Q: The target is a VRR-NUC domain-containing protein from Sphingomonadaceae.

Target sequence: MAELEAEIEDDVVAWAVLRGWLVRKMVYPGRRGCPDRWFFKAGRLVIIEFKRAITGRLSGNQGRERKRFAEAGWTVHVVDDRDTACMLLEGKPYVRD

Starting minibinder: PSPIEALVEIIEDMFFAIREHPSEETGEAIQDILDVLNALLRMFPLSPSERRAINRLKRIILQ

Predicted structure:
Amino acid sequence: MAELEAEIEDDVVAWAVLRGWLVRKMVYPGRRGCPDRWFFKAGRLVIIEFKRAITGRLSGNQGRERKRFAEAGWTVHVVDDRDTACMLLEGKPYVRD
Amino acid sequence: PSPIEALVEIIEDMFFAIREHPSEETGEAIQDILDVLNALLRMFPLSPSERRAINRLKRIILQ
């Protein structure tokens, strides 16, 4: 059974905090589609949108926000498993397939 | 604008959206924005213009 995105997100946040990351959840009622979690450490900002495994799709609002961040020079990473998120936070290139 | 200055503009839009849709979570959301702005000031090597952009937004938020 696929893990719920909240469980993966909580696991990744706990992992990151133990390693010195400042983590903030940036979800608010006036603006749908904002990326879920922002991770800060030593001149790095990593922005991650957690989605349900395999069946999750970005909403139209999430797609527009991701494009807006990309145009500003910031990648919003869409992640459905904890190992991928942890690799991003370690600074290793994401390579899958 | 630099990637930091552009990010500050995105954050400013978040702040005004929060203000226009108040809820029981408004105080925490605004504090989260302030924490992000302070994290940028503390953790990034910023140009003078980037620092000014961040501090300008903090002033707007804090009045």

A: Every structure and outcome here is a computer prediction, with no laboratory measurement behind it.

Q: The first round puts A39E in the binder's second helix. What happens?

A: Predicted binding is reduced. A39 rests against the target's F40. Glutamate keeps that contact, reaches the target's L22 and forms a salt bridge with its R24. Placing a charge beside hydrophobic side chains may cost more than the bridge returns. Alanine stays.

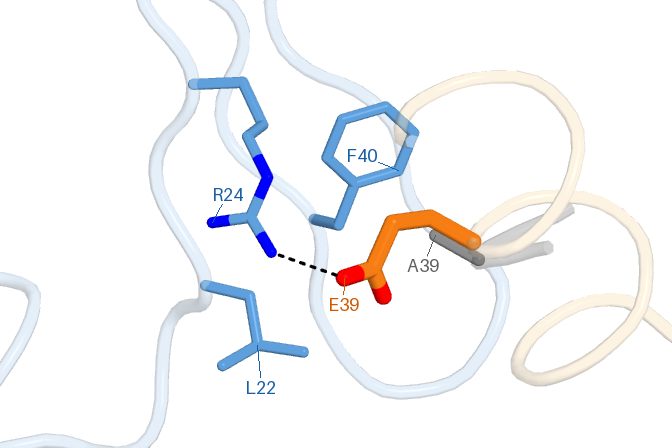
A39E is shown with the old side chain in gray, the new one in orange, and target residues L22, R24 and F40 in blue. These views use one predicted model apiece and draw its polar contacts as dashes; the description keeps to bonds found in a majority of the models.

Q: What about A6M, in the first helix?

A: Predicted binding is essentially unchanged. Alanine and methionine both lie against the target's A72, so the longer side chain finds no additional partner. The substitution is not kept.

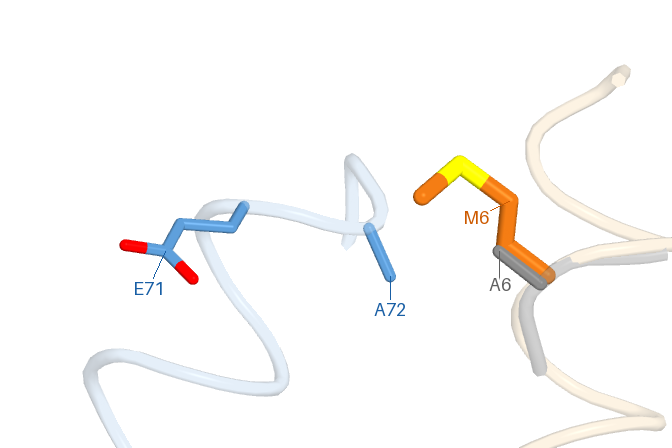
A6M is shown with target residues E71 and A72.

Q: How does D35Y fare in the second helix?

A: It leaves predicted binding about the same, and D35 stays. Tyrosine still touches the target's R24 but cannot keep aspartate's salt bridge to it. The binder's D32 picks up a bridge to that arginine, which may compensate.

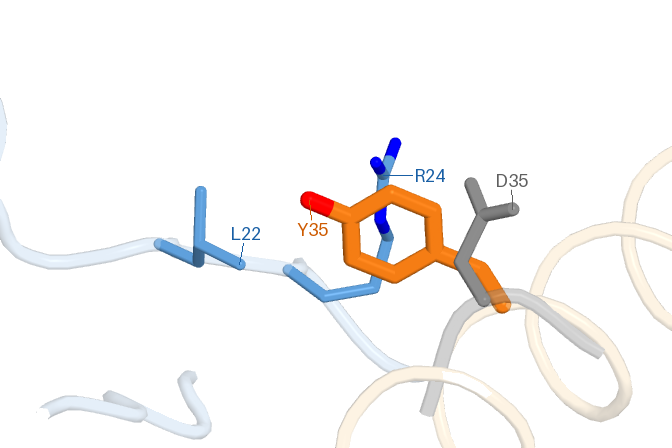
D35Y appears beside the target's L22 and R24.

Q: Back in the first helix, what does L7F do?

A: It reduces predicted binding. L7 sits among the target's aromatic W38, F69 and W74. Phenylalanine meets these and the target's L45 too, but the binder's L40 loses contact with the target's F40. The ring may be too bulky for both helices to settle, and leucine remains.

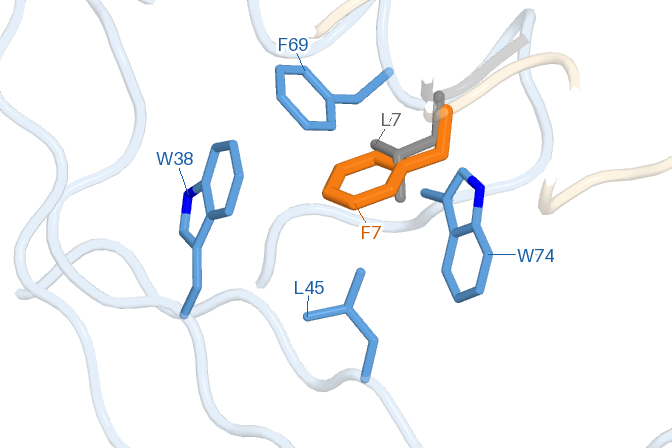
L7F is drawn among target residues W38, L45, F69 and W74.

Q: And L7R, at the same position?

A: Predicted binding is greatly reduced. Where leucine nestles among the target's rings, the arginine variant cannot be placed reliably, so its contacts are unknown. A charged group is probably a poor match for this hydrophobic patch. The starting sequence is still the best design so far.

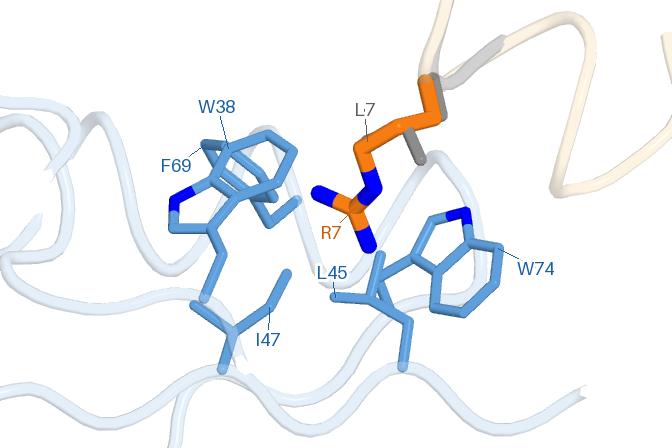
L7R is overlaid on the earlier design's pose, with target residues W38, L45, I47, F69 and W74.

Q: What comes of A29Q, in the second helix?

A: Predicted binding is improved, and Q29 is carried forward. Alanine has no consistent contact with the target, while glutamine just grazes its V27 and P29. Elsewhere, the binder's M14 loses touch with the target's F69. These contacts do not readily explain the gain.

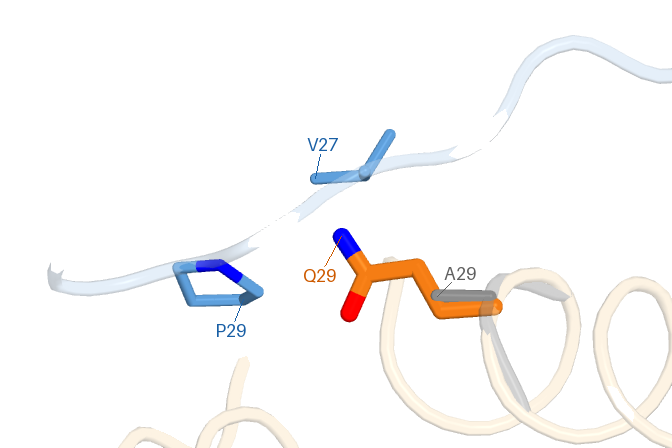
A29Q is shown near the target's V27 and P29.

Q: What is the effect of P3R, early in the first helix?

A: It improves predicted binding. Proline lies against the target's W74 and makes a backbone hydrogen bond to it. Arginine preserves both interactions and adds a hydrogen bond to the backbone of the target's G73, plausibly fastening the helix to that loop. The best design so far now carries P3R and A29Q.

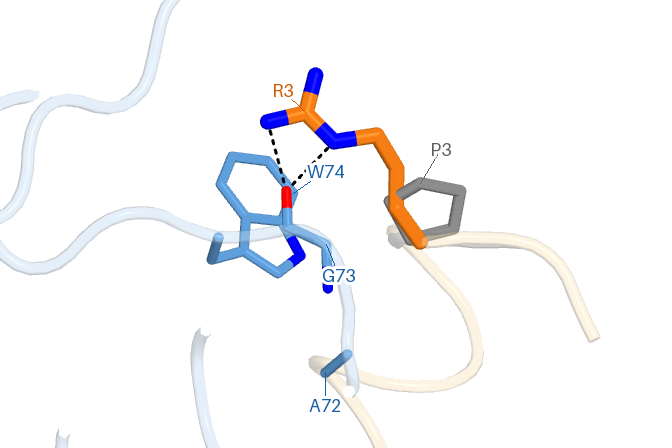
P3R appears with target residues A72, G73 and W74.

Q: This round combines M14R in the first helix, D32N in the second and F44L in the loop after it. What is the result?

A: Predicted binding is about unchanged, and none is kept. M14 touches the target's Y28 and W38, whereas R14 meets its M26, Y28 and F69 and forms a salt bridge with its E65. N32 gives up aspartate's bridge to the target's R24 and only brushes its K25. L44, like phenylalanine, lies along the target's G43, R44 and L45. The binder's D35 also loses its bridge to R24, so gains and losses may cancel.

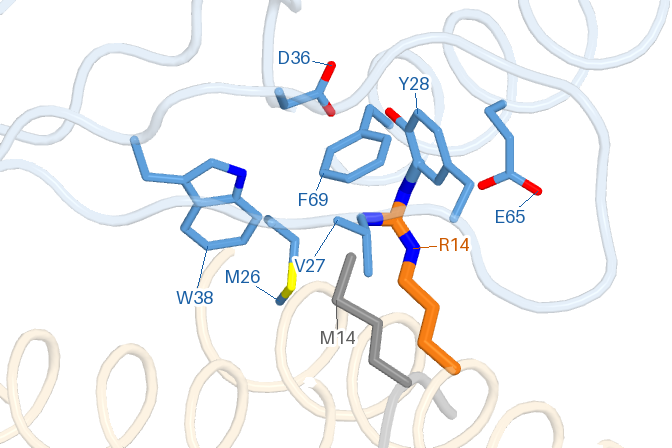
M14R is drawn with target residues M26, V27, Y28, D36, W38, E65 and F69.

Q: How about V36I, in the second helix?

A: There is no appreciable change in predicted binding, so valine stays. Both side chains contact the target's R24, M26, W38 and F40, suggesting that the extra carbon fits but adds little. Nearby, the binder's E28 gains a salt bridge to the target's K25, while the binder's D35 loses its own.

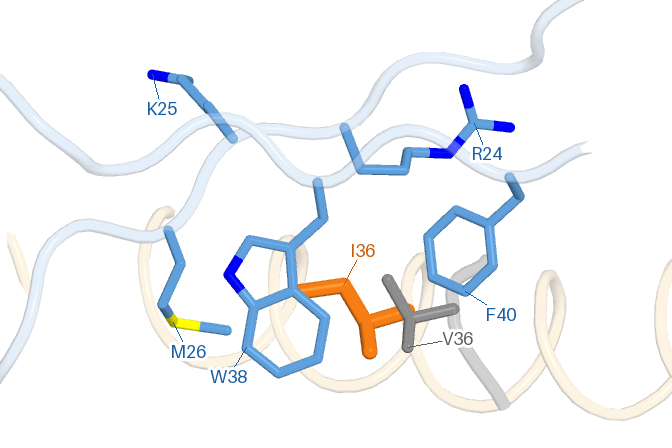
V36I is shown among the target's R24, K25, M26, W38 and F40.

Q: What happens with R3Y in the first helix?

A: Predicted binding is sharply reduced, and R3 is retained. Tyrosine leans on the target's G73 and W74 and keeps the backbone hydrogen bond to W74, but arginine's bond to the G73 backbone disappears. Packing a ring there apparently cannot replace that bond or the positive charge.

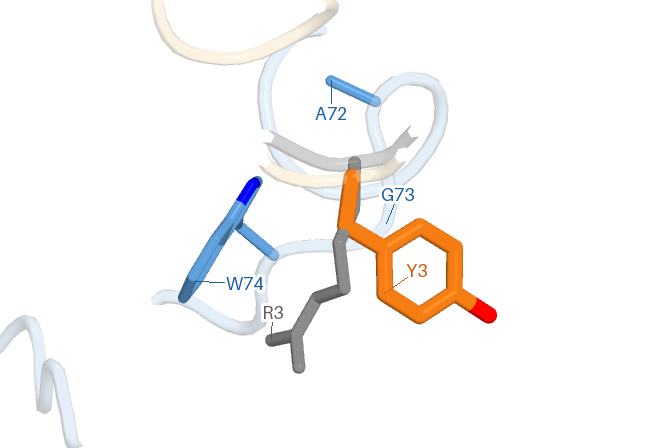
R3Y appears beside target residues A72, G73 and W74.

Q: What does D32N do on its own?

A: Predicted binding stays about level. The binder trades its salt bridge with the target's R24 for a hydrogen bond to the backbone of the target's K25. One polar contact with this strand seems about as useful as the other, and aspartate remains.

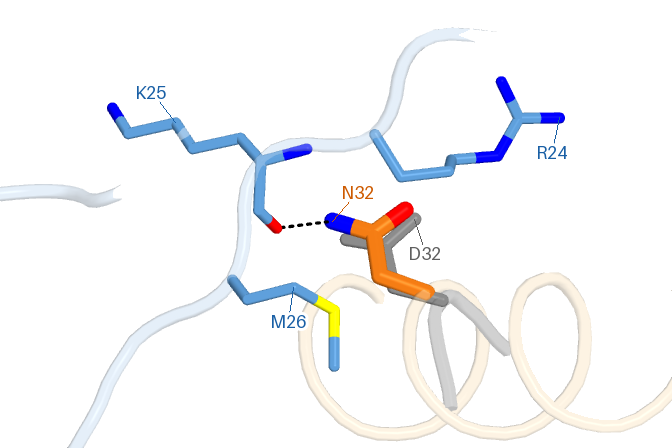
D32N is drawn with the target's R24, K25 and M26.

Q: What about E12R and F16E in the first helix, together with Q29E in the second?

A: The combination reduces predicted binding and is dropped. Binder positions 12 and 16 have no lasting target contact before or after. E29 settles against the target's P29, which glutamine only skims. The contacts offer no clear cause, and no single substitution can take the blame.

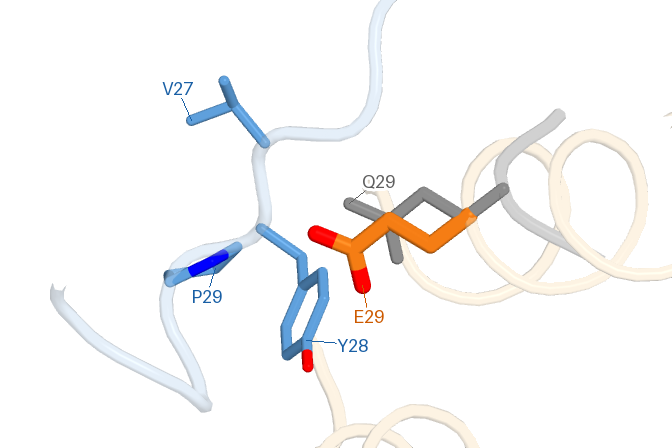
Q29E is shown with target residues V27, Y28 and P29.

Q: And Q29I alone?

A: Predicted binding is reduced, so Q29 stays. Isoleucine sits more fully against the target's V27 and P29 than glutamine does, but the binder's I18 loses its contact with P29. A branched hydrophobic side chain may disturb how this target loop lies across the two helices.

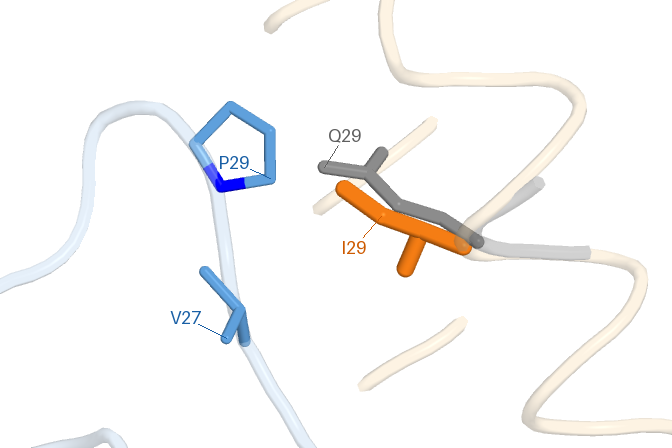
Q29I appears next to the target's V27 and P29.

Q: How does I18L, late in the first helix, turn out?

A: It leaves predicted binding essentially unchanged and is not adopted. Either side chain touches the target's P29. The binder's M14 gains contacts with the target's P29 and F69, while its D35 and V36 part from the target's R24 and F40, respectively, perhaps an even exchange.

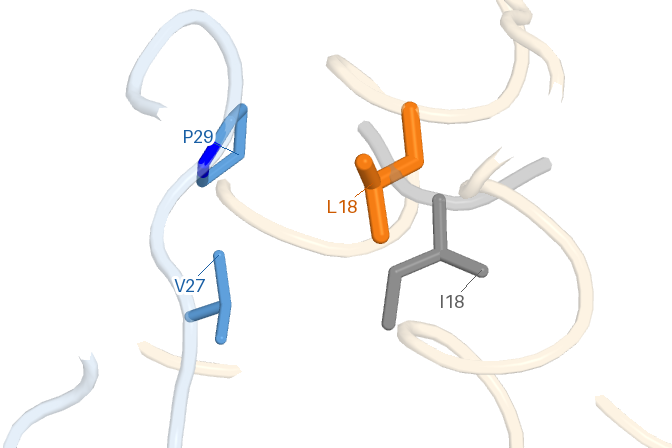
I18L is drawn with target residues V27 and P29.

Q: What follows from D32E, a longer acid in the second helix?

A: Predicted binding is much the same. Glutamate preserves the salt bridge to the target's R24 and adds a hydrogen bond to its K25 backbone. The extra bond may only offset the cost of ordering a more flexible side chain. D32 stays.

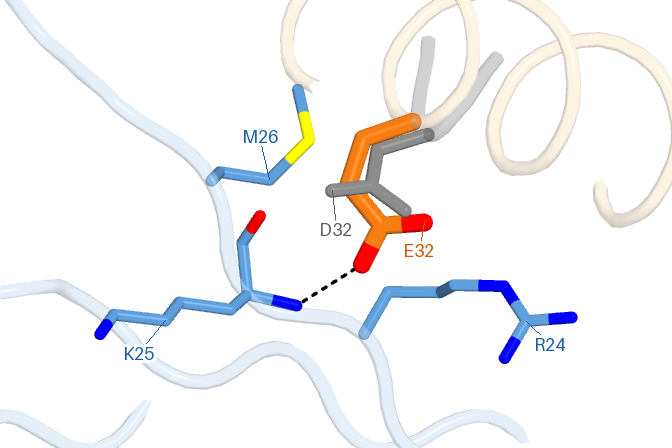
D32E is shown beside the target's R24, K25 and M26.

Q: What does L7M do in the first helix?

A: It reduces predicted binding and is set aside. In the best design so far, L7 touches the target's W38 and W74. Methionine also reaches its F69, but the binder's I18 comes away from the target's P29. Given the phenylalanine and arginine results, this site seems to prefer leucine's shape as well as its hydrophobicity.

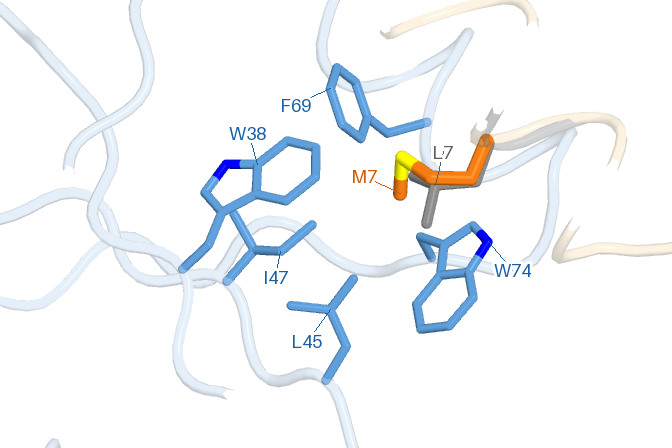
L7M appears among target residues W38, L45, I47, F69 and W74.

Q: And R3W, a turn earlier?

A: Predicted binding is reduced by a large margin, so arginine stays. Like tyrosine, tryptophan rests on the target's G73 and W74 and retains the backbone bond to W74, but lacks the hydrogen bond to G73. That supports the idea that arginine's polar tip matters more than bulk.

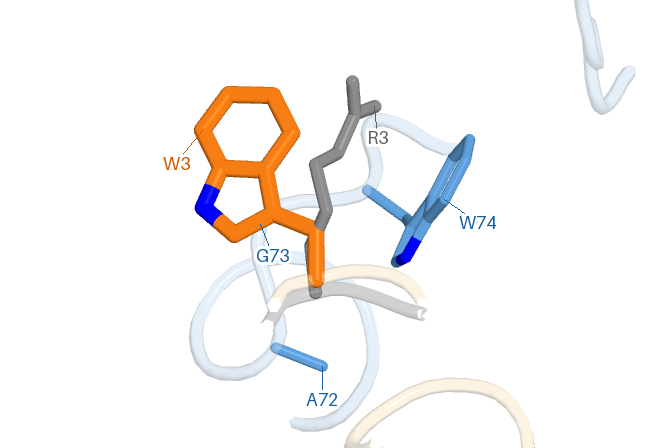
R3W is drawn with the target's A72, G73 and W74.

Q: What happens when M14R, Q29E and F44L are made together?

A: Predicted binding is improved, and all three enter the best design so far. In place of methionine's contacts with the target's Y28 and W38, R14 meets its M26, P29 and F69, hydrogen-bonds to its V27 backbone and forms salt bridges with its D36 and E65. Where glutamine only grazes the target, E29 lies against its V27 and pairs with its R32. L44 keeps phenylalanine's partners. The binder's D35 and V36 lose the target's R24 and F40, respectively.

The earlier combination, with D32N instead of Q29E, lacks the bridges to the target's D36 and R32. Fuller charge pairing may therefore explain the gain, but none of the three substitutions is tested alone.

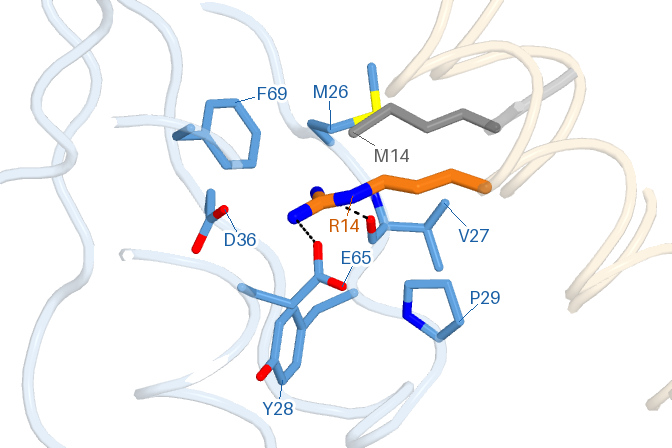
M14R is shown with target residues M26, V27, Y28, P29, D36, E65 and F69.

Q: How do R3A, D13E and R14W fare together in the first helix?

A: They reduce predicted binding and are not kept. A3 still holds the target's W74 but loses the hydrogen bond to its G73. E13 preserves aspartate's salt bridge with the target's R68. W14 touches the target's M26, P29 and F69 as arginine does, but forfeits both salt bridges and the bond to its V27. Losing either arginine could be responsible, though the three effects cannot be separated.

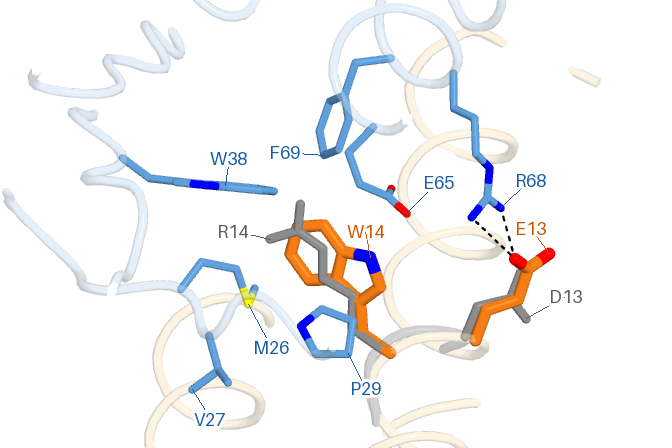
R14W and D13E appear with target residues M26, V27, P29, W38, E65, R68 and F69.

Q: Which design is best overall?

A: The one carrying P3R, M14R, A29E (by way of glutamine) and F44L. Its predicted binding is greatly improved over the start, and its interface is modelled with confidence.

Final sequence: PSRIEALVEIIEDRFFAIREHPSEETGEEIQDILDVLNALLRMLPLSPSERRAINRLKRIILQ

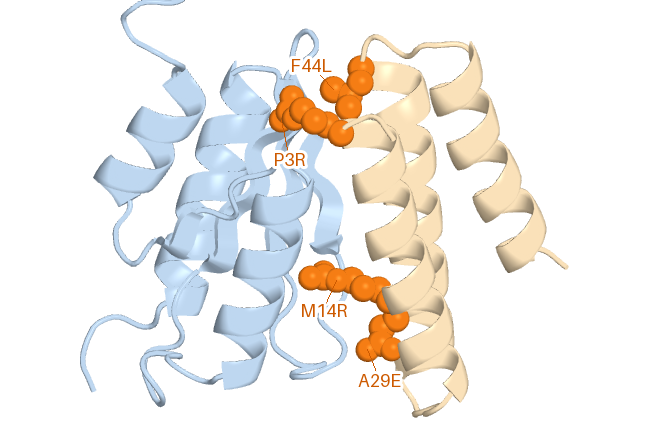
The whole final complex is shown with the target in pale blue, the binder in pale orange and the side chains that differ from the start as orange spheres.

Q: What does this target want from a binder?

A: The predictions favor a closely fitted hydrophobic center. The binder's I4, L7, I10 and I11 cover the target's W38, F69 and W74, with leucine preferred at position 7. The binder's V36, A39, L40 and M43 cover the target's strands around M26 and F40.

Around that center, they favor charged side chains with specific partners. Arginine at binder position 3, bonding to the target's G73 backbone, has the clearest support. The binder's R14, facing the target's D36 and E65, and its E29, facing the target's R32, are supported only as a set with L44. Binder positions 6, 18, 32, 35 and 36 tolerate the substitutions tried without benefiting.

The predictions argue against aromatic rings at binder position 3, phenylalanine, methionine and especially arginine at 7, isoleucine at 29 and glutamate at 39. Several of these add contacts yet reduce predicted binding, so a side chain's fit and chemistry appear to matter more than how much of the target it touches.